# Side-chain replacements in a minibinder against restriction endonuclease subunit S

The target was restriction endonuclease subunit S from Lactobacillales, possibly just one domain of it.

Target sequence: MTGQDLKNSILQLAIQGKLVEQREEEGTAKELLEKIEAEKKQLIKEGKIKKQKALPDIKEDEIPFDIPKSWEWVRFGEMVNFNMGKTPPRSEPKYWKDDYNWVSIADMISDGYILETKEKISEIALNEKFKMSLVPKGTLLMSFKLTVGRVSILDIDAVHNEAIISIYPYADLEESIRNYLFTMLPLLSTYGETKGAIKGKTLNSTSLNNLLIPLPH

Starting binder: MDLRGVKVKNLKDLREFVERVFKEFPGDPEKRAKVFEAFLERNFGGDPDFANVKAQFRKIEQEAKKNKLSLEETRDVLFVFLRFWFSRALMRRQ

The two are predicted to dock like this:
Amino acid sequence: MTGQDLKNSILQLAIQGKLVEQREEEGTAKELLEKIEAEKKQLIKEGKIKKQKALPDIKEDEIPFDIPKSWEWVRFGEMVNFNMGKTPPRSEPKYWKDDYNWVSIADMISDGYILETKEKISEIALNEKFKMSLVPKGTLLMSFKLTVGRVSILDIDAVHNEAIISIYPYADLEESIRNYLFTMLPLLSTYGETKGAIKGKTLNSTSLNNLLIPLPH
Amino acid sequence: MDLRGVKVKNLKDLREFVERVFKEFPGDPEKRAKVFEAFLERNFGGDPDFANVKAQFRKIEQEAKKNKLSLEETRDVLFVFLRFWFSRALMRRQ
């Protein structure tokens, strides 16, 4: 058994709800989902997000393992907003100046914090390719191309390339949902591959939206 | 340095704490165990799962030794376990 195998064993018990006794007085995932849906409705009313197309119902044959009755299976796209990044054209020097951090997979530290980037982009690139919008410090990033499921938390403001998503959980009181996903996404992303959603294929926004998350309270 | 009393407020502090314990006591697993037990008591002592947390911690240490994991591998495995429990402890305080 390798060190990685032992880590995965710990995480597997955690996502099955077997590391912590489940107590009804601590609430349910259904209550959290109600808060998530309420926040999404408010953000749509405020014009801050667009109404999402309904994701497919979760079928029994998609479910990779049993979870406690107080937990719920949820599609990733139902509980988070996520954004892909971009790579400005490398042949255009106007985009590549030392103005703003730009994260590539090489900058992502597995299960760690990103303190710096090897490359930076210009203000022109930020304006033209990223709508003058930086991803803020504290945001969870996950790779989903080439190295699937590597996670890092930004300790800087930055943008990132298209092989990475920035993840914004709804109803995330005290970053608890972010912390859960930071711990569990590396393992959870492998179950998509096992059940055929990501069978050795490049992930896209559809397969990311459909990724199954066992949601505790 | 008395690492047993160090406060850990967030996951970033936890990573630094674990790295420090292993740097301070690389050849002394019993001393590391005492420091981690004090940490677990401080953060989970009032938690109804505390006895189970201690048992799981000890099983992980035994598996690391049985499989002859390097010092670095053992550190990283214990960090994953402590990160999960610490995150749950933070969630329960809210």

Every structure and binding outcome here was predicted by computation, and none was measured.

## Step 1: Q56N

The binder's Gln56, in helix 3, rested against target Leu19. Under Q56N, predicted affinity held steady relative to the parent (the best design so far, here the starting binder). The shorter Asn only grazed Leu19, suggesting that this contact mattered little. The parent was kept, as after every tie.

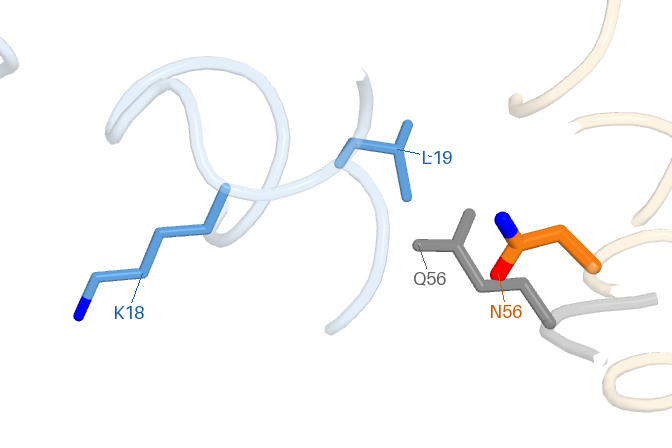
Q56N near target Lys18 and Leu19, with the old side chain gray, the new one orange and target residues blue. Here and below, any dashes link polar atoms that lie close in one sampled model; the discussion ignores those that don't recur across predictions.

## Step 2: R92I

In binder helix 4, Arg92 formed a salt bridge with target Glu26 but sat near the similarly charged Arg23. R92I left the binder about as potent as the parent in the model. Ile lay against Glu26, and losing an attraction and a repulsion together may have evened out.

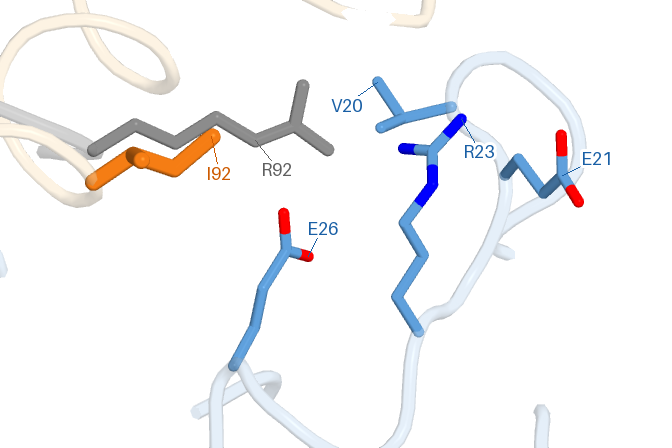
R92I with target Val20, Glu21, Arg23 and Glu26.

## Step 3: R88D

Arg88, also in binder helix 4, touched target Val20. R88D impaired predicted binding and was dropped. No reliable pose emerged, but a short carboxylate plausibly suited neither the nonpolar Val20 nor the nearby acidic Glu26.

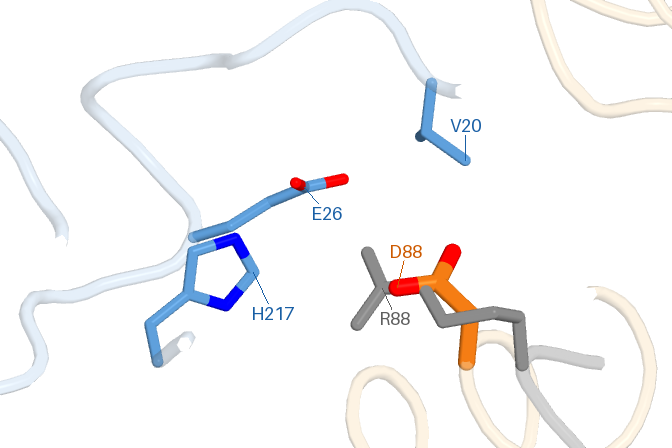
R88D with target Val20, Glu26 and His217.

## Step 4: R83G

The binder's Arg83 (helix 4) touched target Thr183 and held Asp111 through a salt bridge and a backbone hydrogen bond. In the R83G variant, the modelled hold on the target was essentially unchanged. Gly only brushed Thr183, but new contacts elsewhere, including binder Phe79 with target Phe182, may have compensated.

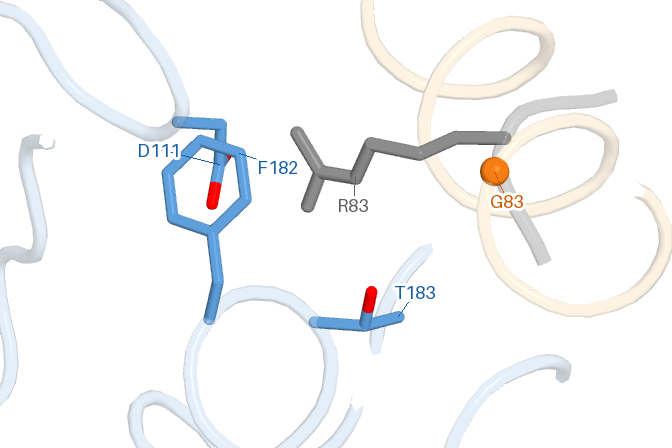
R83G with target Asp111, Phe182 and Thr183.

## Step 5: K12F

Lys12, in binder helix 1, lay against target Tyr113 and paired with Asp155. With K12F, binding stayed level, per the model. Phe kept the Tyr113 contact without the salt bridge, so that charge pair appeared dispensable.

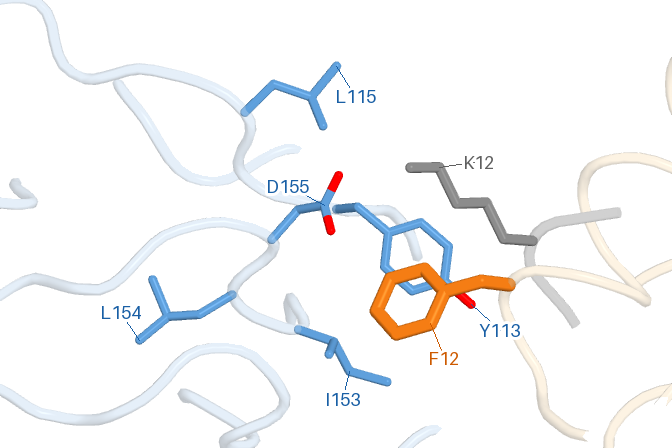
K12F with target Tyr113, Ile153 and Asp155.

## Step 6: F84M

The binder's Phe84 (helix 4) sat against target Ala14, Leu19 and Val20. Under F84M, computed affinity hardly moved. Met gave up Val20 but reached Thr183 and Met184, suggesting that a flexible hydrophobic chain could stand in for the ring.

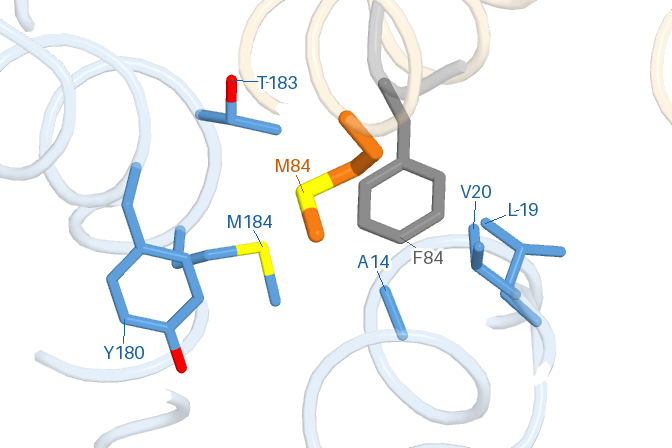
F84M with target Ala14, Leu19, Val20, Thr183 and Met184.

## Step 7: D49Y

Asp49, in binder helix 3, made a salt bridge with target Arg23 while lying near the acidic Glu21. D49Y gave a binder predicted to be about as potent as the parent. Tyr spread across Val20, Glu21 and Arg23, apparently trading mixed electrostatics for packing of similar value.

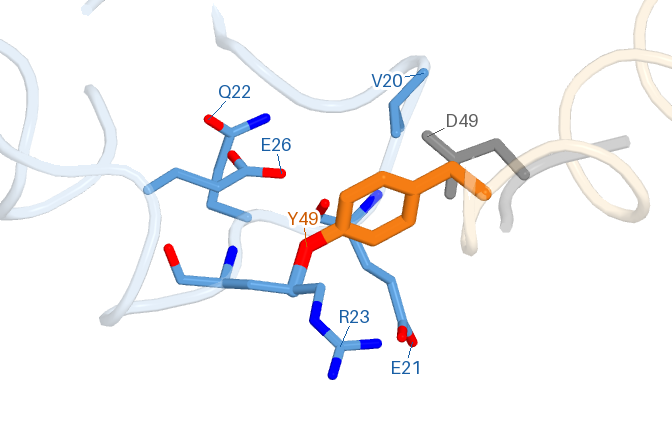
D49Y with target Val20, Glu21 and Arg23.

## Step 8: W85A

The binder's Trp85 (helix 4) leaned on target Leu19 and Val20. W85A didn't appreciably shift predicted binding. Ala made no consistent contact, though new polar interactions, such as binder Asp47 with target Arg23, may have offset the loss.

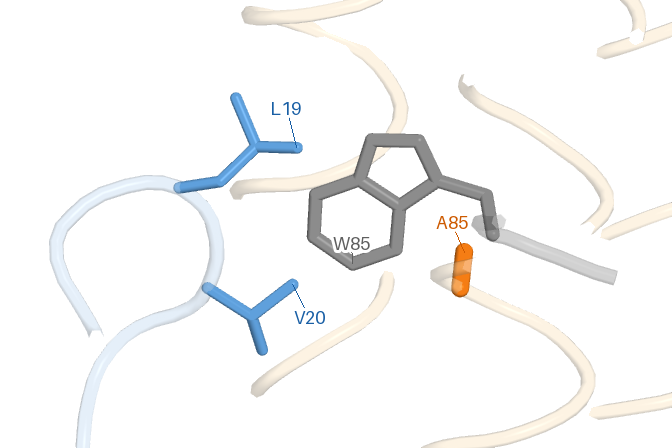
W85A with target Leu19 and Val20.

## Step 9: V77M

Val77, in binder helix 4, nestled against Gly3, Leu6 and Lys7 of the target's N-terminal helix. In the V77M variant, the predicted hold was weaker, and the parent stayed. The complex could not be modelled with confidence; perhaps the longer Met lacked room where the helices met.

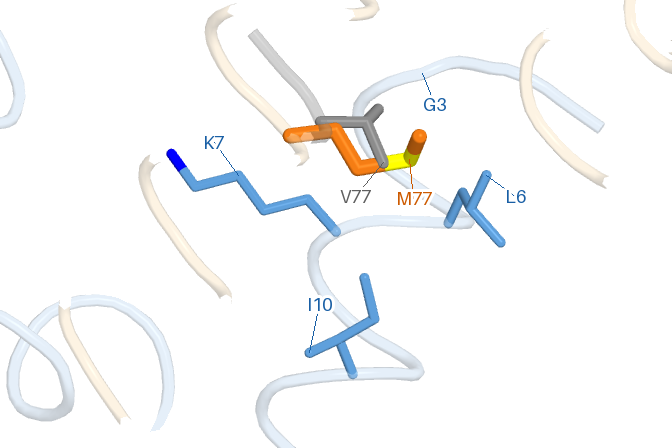
V77M with target Gly3, Leu6, Lys7 and Ile10.

## Step 10: R83Q and F84M

The binder's Arg83 engaged target Asp111 and Thr183, while its Phe84 covered Ala14, Leu19 and Val20. With both replaced, binding held steady, per the model. Gln hydrogen-bonded to Thr183, and Met again reached Thr183 and Met184. As in step 4, the Asp111 salt bridge seemed optional.

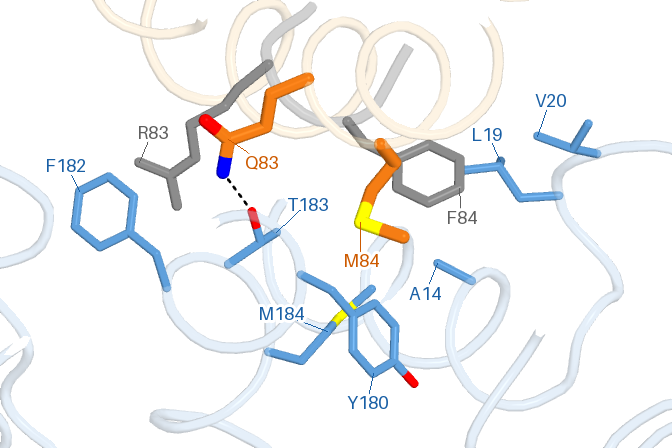
R83Q and F84M with target Ala14, Leu19, Thr183 and Met184.

## Step 11: L69I

Leu69, in the binder loop before helix 4, touched target Thr2 and Gly3. Under L69I, predicted affinity went up, and this variant became the parent. Ile kept those contacts and added Leu6. Branching closer to the backbone probably gave a better fit against the start of the target helix.

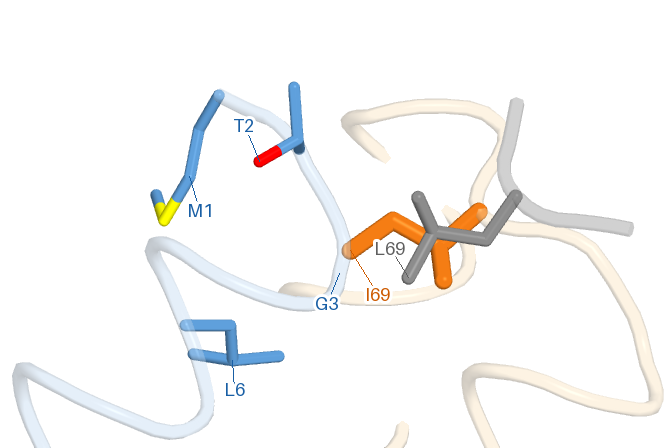
L69I with target Met1, Thr2, Gly3 and Leu6.

## Step 12: W85I

In the new parent, the binder's Trp85 only skimmed target Val20. W85I left computed potency about the same, so Trp stayed. Ile was just as marginal a contact, which, together with the Ala result, suggested that this position contributed little.

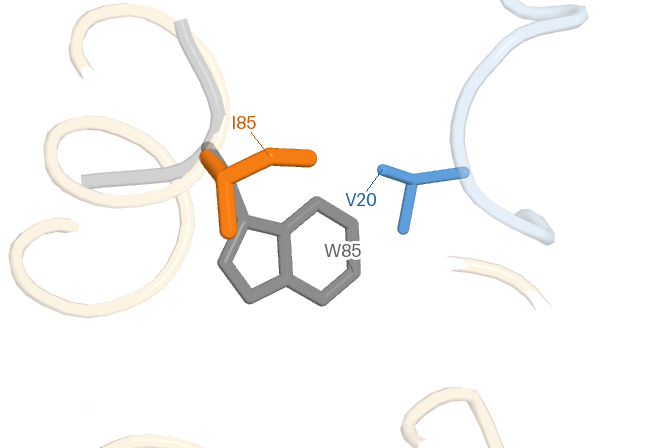
W85I with target Val20.

## Step 13: I69W

The binder's Ile69 lay against target Thr2, Gly3 and Leu6. I69W impaired modelled binding and was discarded. There was no trustworthy pose to inspect, but the indole was probably too bulky for a site that distinguished even Leu from Ile.

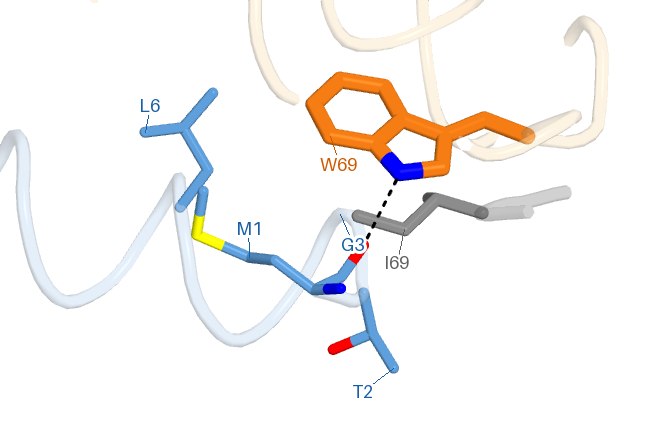
I69W with target Met1, Thr2, Gly3 and Leu6.

## Step 14: V80A

Val80, in binder helix 4, contacted target Lys7 and Leu11. In the V80A variant, the predicted hold was stronger, and it became the parent. Ala touched only Lys7, while binder Pro48 gained a backbone hydrogen bond to target Arg23 and binder Arg83 settled against Asp111. The smaller side chain may have let the binder seat more comfortably.

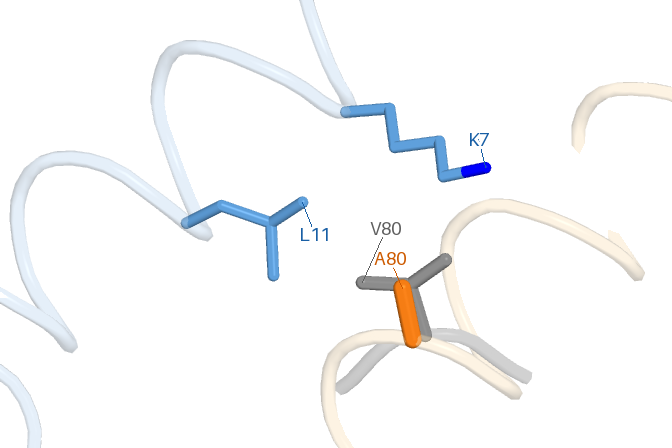
V80A with target Lys7 and Leu11.

## Step 15: R88Y

The binder's Arg88 now touched target Val20, hydrogen-bonded to the Glu21 backbone and paired with Glu26, but also sat near the positive Arg23. With R88Y, binding rose, per the model, and the replacement was carried forward.

Tyr lay against Val20 and Pro216, and binder Ser87 and Met91 picked up target Asn179 and Tyr180, respectively. A neutral ring probably suited this nonpolar patch, with its mixed charges nearby, better than either Arg or Asp.

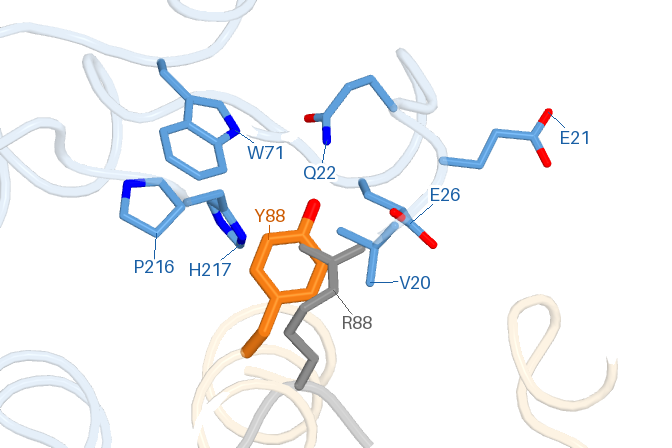
R88Y with target Val20, Glu21, Glu26 and Pro216.

## Step 16: F81M and M91A

In binder helix 4, Phe81 touched target Ile10 and Leu19, and Met91 touched Ser176, Ile177, Tyr180 and Pro216. Under F81M and M91A together, predicted affinity held steady, so neither was kept. Met81 preserved the ring's contacts, whereas Ala91 made no lasting ones. Contacts elsewhere came and went, and the two replacements' effects could not be separated.

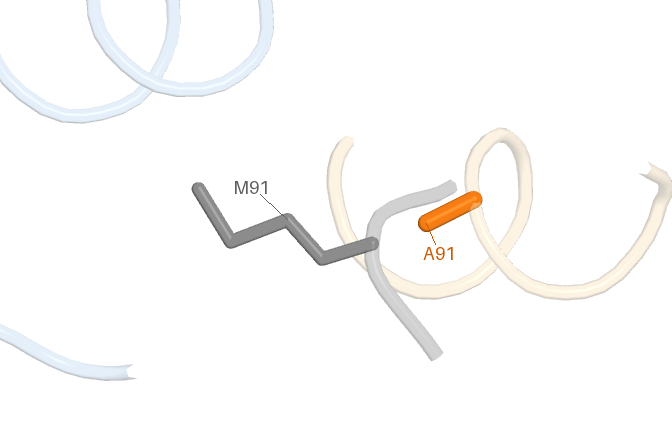
M91A, with the old binder laid onto the new pose and no target residue close enough to draw.

## Step 17: A80D

The binder's Ala80 rested against target Lys7. A80D made the binder far less potent in the prediction, and Ala stayed. Asp did form a salt bridge with Lys7, but that apparently could not pay for forcing a larger, charged group into a tight spot near the hydrophobic Leu11. Stripping water from a carboxylate is costly.

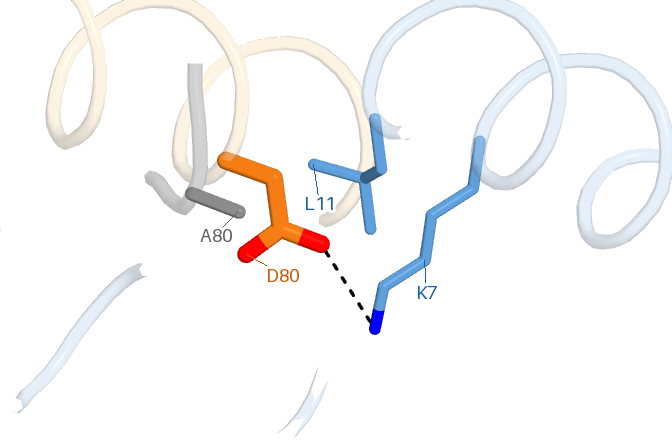
A80D with target Lys7 and Leu11.

## Step 18: S87A and L90Q

In binder helix 4, Ser87 touched target Asn179 and Tyr180, while Leu90 made only glancing contact with Glu174, Ser176 and Asn179. S87A and L90Q together improved predicted binding, and both were kept.

Ala retained Ser's contacts. Gln lay against Ser176 and hydrogen-bonded to Asn179 and the Glu174 backbone, while binder Gln56 gained a hydrogen bond to the target's Leu19 backbone. An amide plausibly matched this polar surface better than Leu, although neither replacement was tested alone.

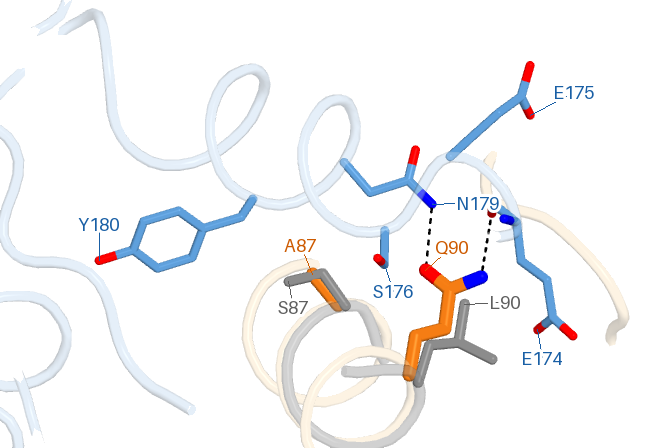
S87A and L90Q with target Glu174, Ser176, Asn179 and Tyr180.

## The resulting design

The best design carried L69I, V80A, S87A, R88Y and L90Q. It was predicted to bind far better than the starting binder, with a confidently modelled interface.

Final binder: MDLRGVKVKNLKDLREFVERVFKEFPGDPEKRAKVFEAFLERNFGGDPDFANVKAQFRKIEQEAKKNKISLEETRDVLFAFLRFWFAYAQMRRQ

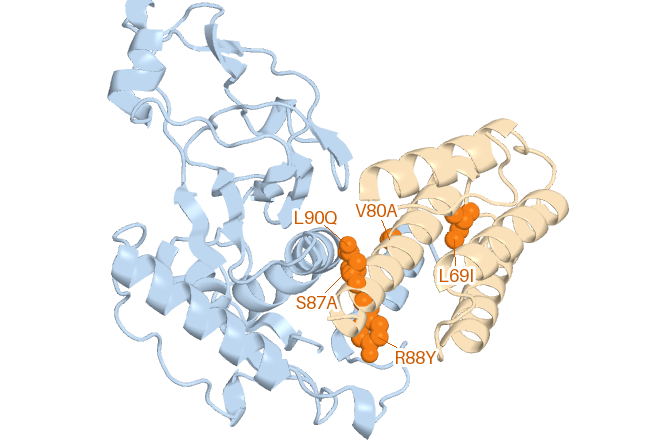
The whole final complex, with the target pale blue, the binder pale orange and side chains that differ from the start as orange spheres.

## What this target wants from a binder

Binder helix 4 carried most of the modelled interface, supported by helices 1 and 3. Against the target's N-terminal helix, the predictions favored compact nonpolar side chains: Ile at binder position 69, Val at 77 and Ala at 80. They disfavored Trp69, Met77 and especially Asp80, despite its salt bridge.

Further along, hydrophobic residues at binder positions 81 and 84 covered target Ile10, Ala14 and Leu19, with Met tolerated in the variants tried. At 88, the predictions favored Tyr against target Val20 and Pro216, and disfavored Asp. Ala87 and Gln90 were favored as a pair, placing a small residue and a hydrogen-bonding amide around target Asn179.

Binder positions 12, 49, 56, 83, 85 and 92 were forgiving, and none of the salt bridges made from them appeared essential. Overall, the predictions favored close fit and well-placed neutral side chains, with extra bulk or negative charge best kept out of the tight sites.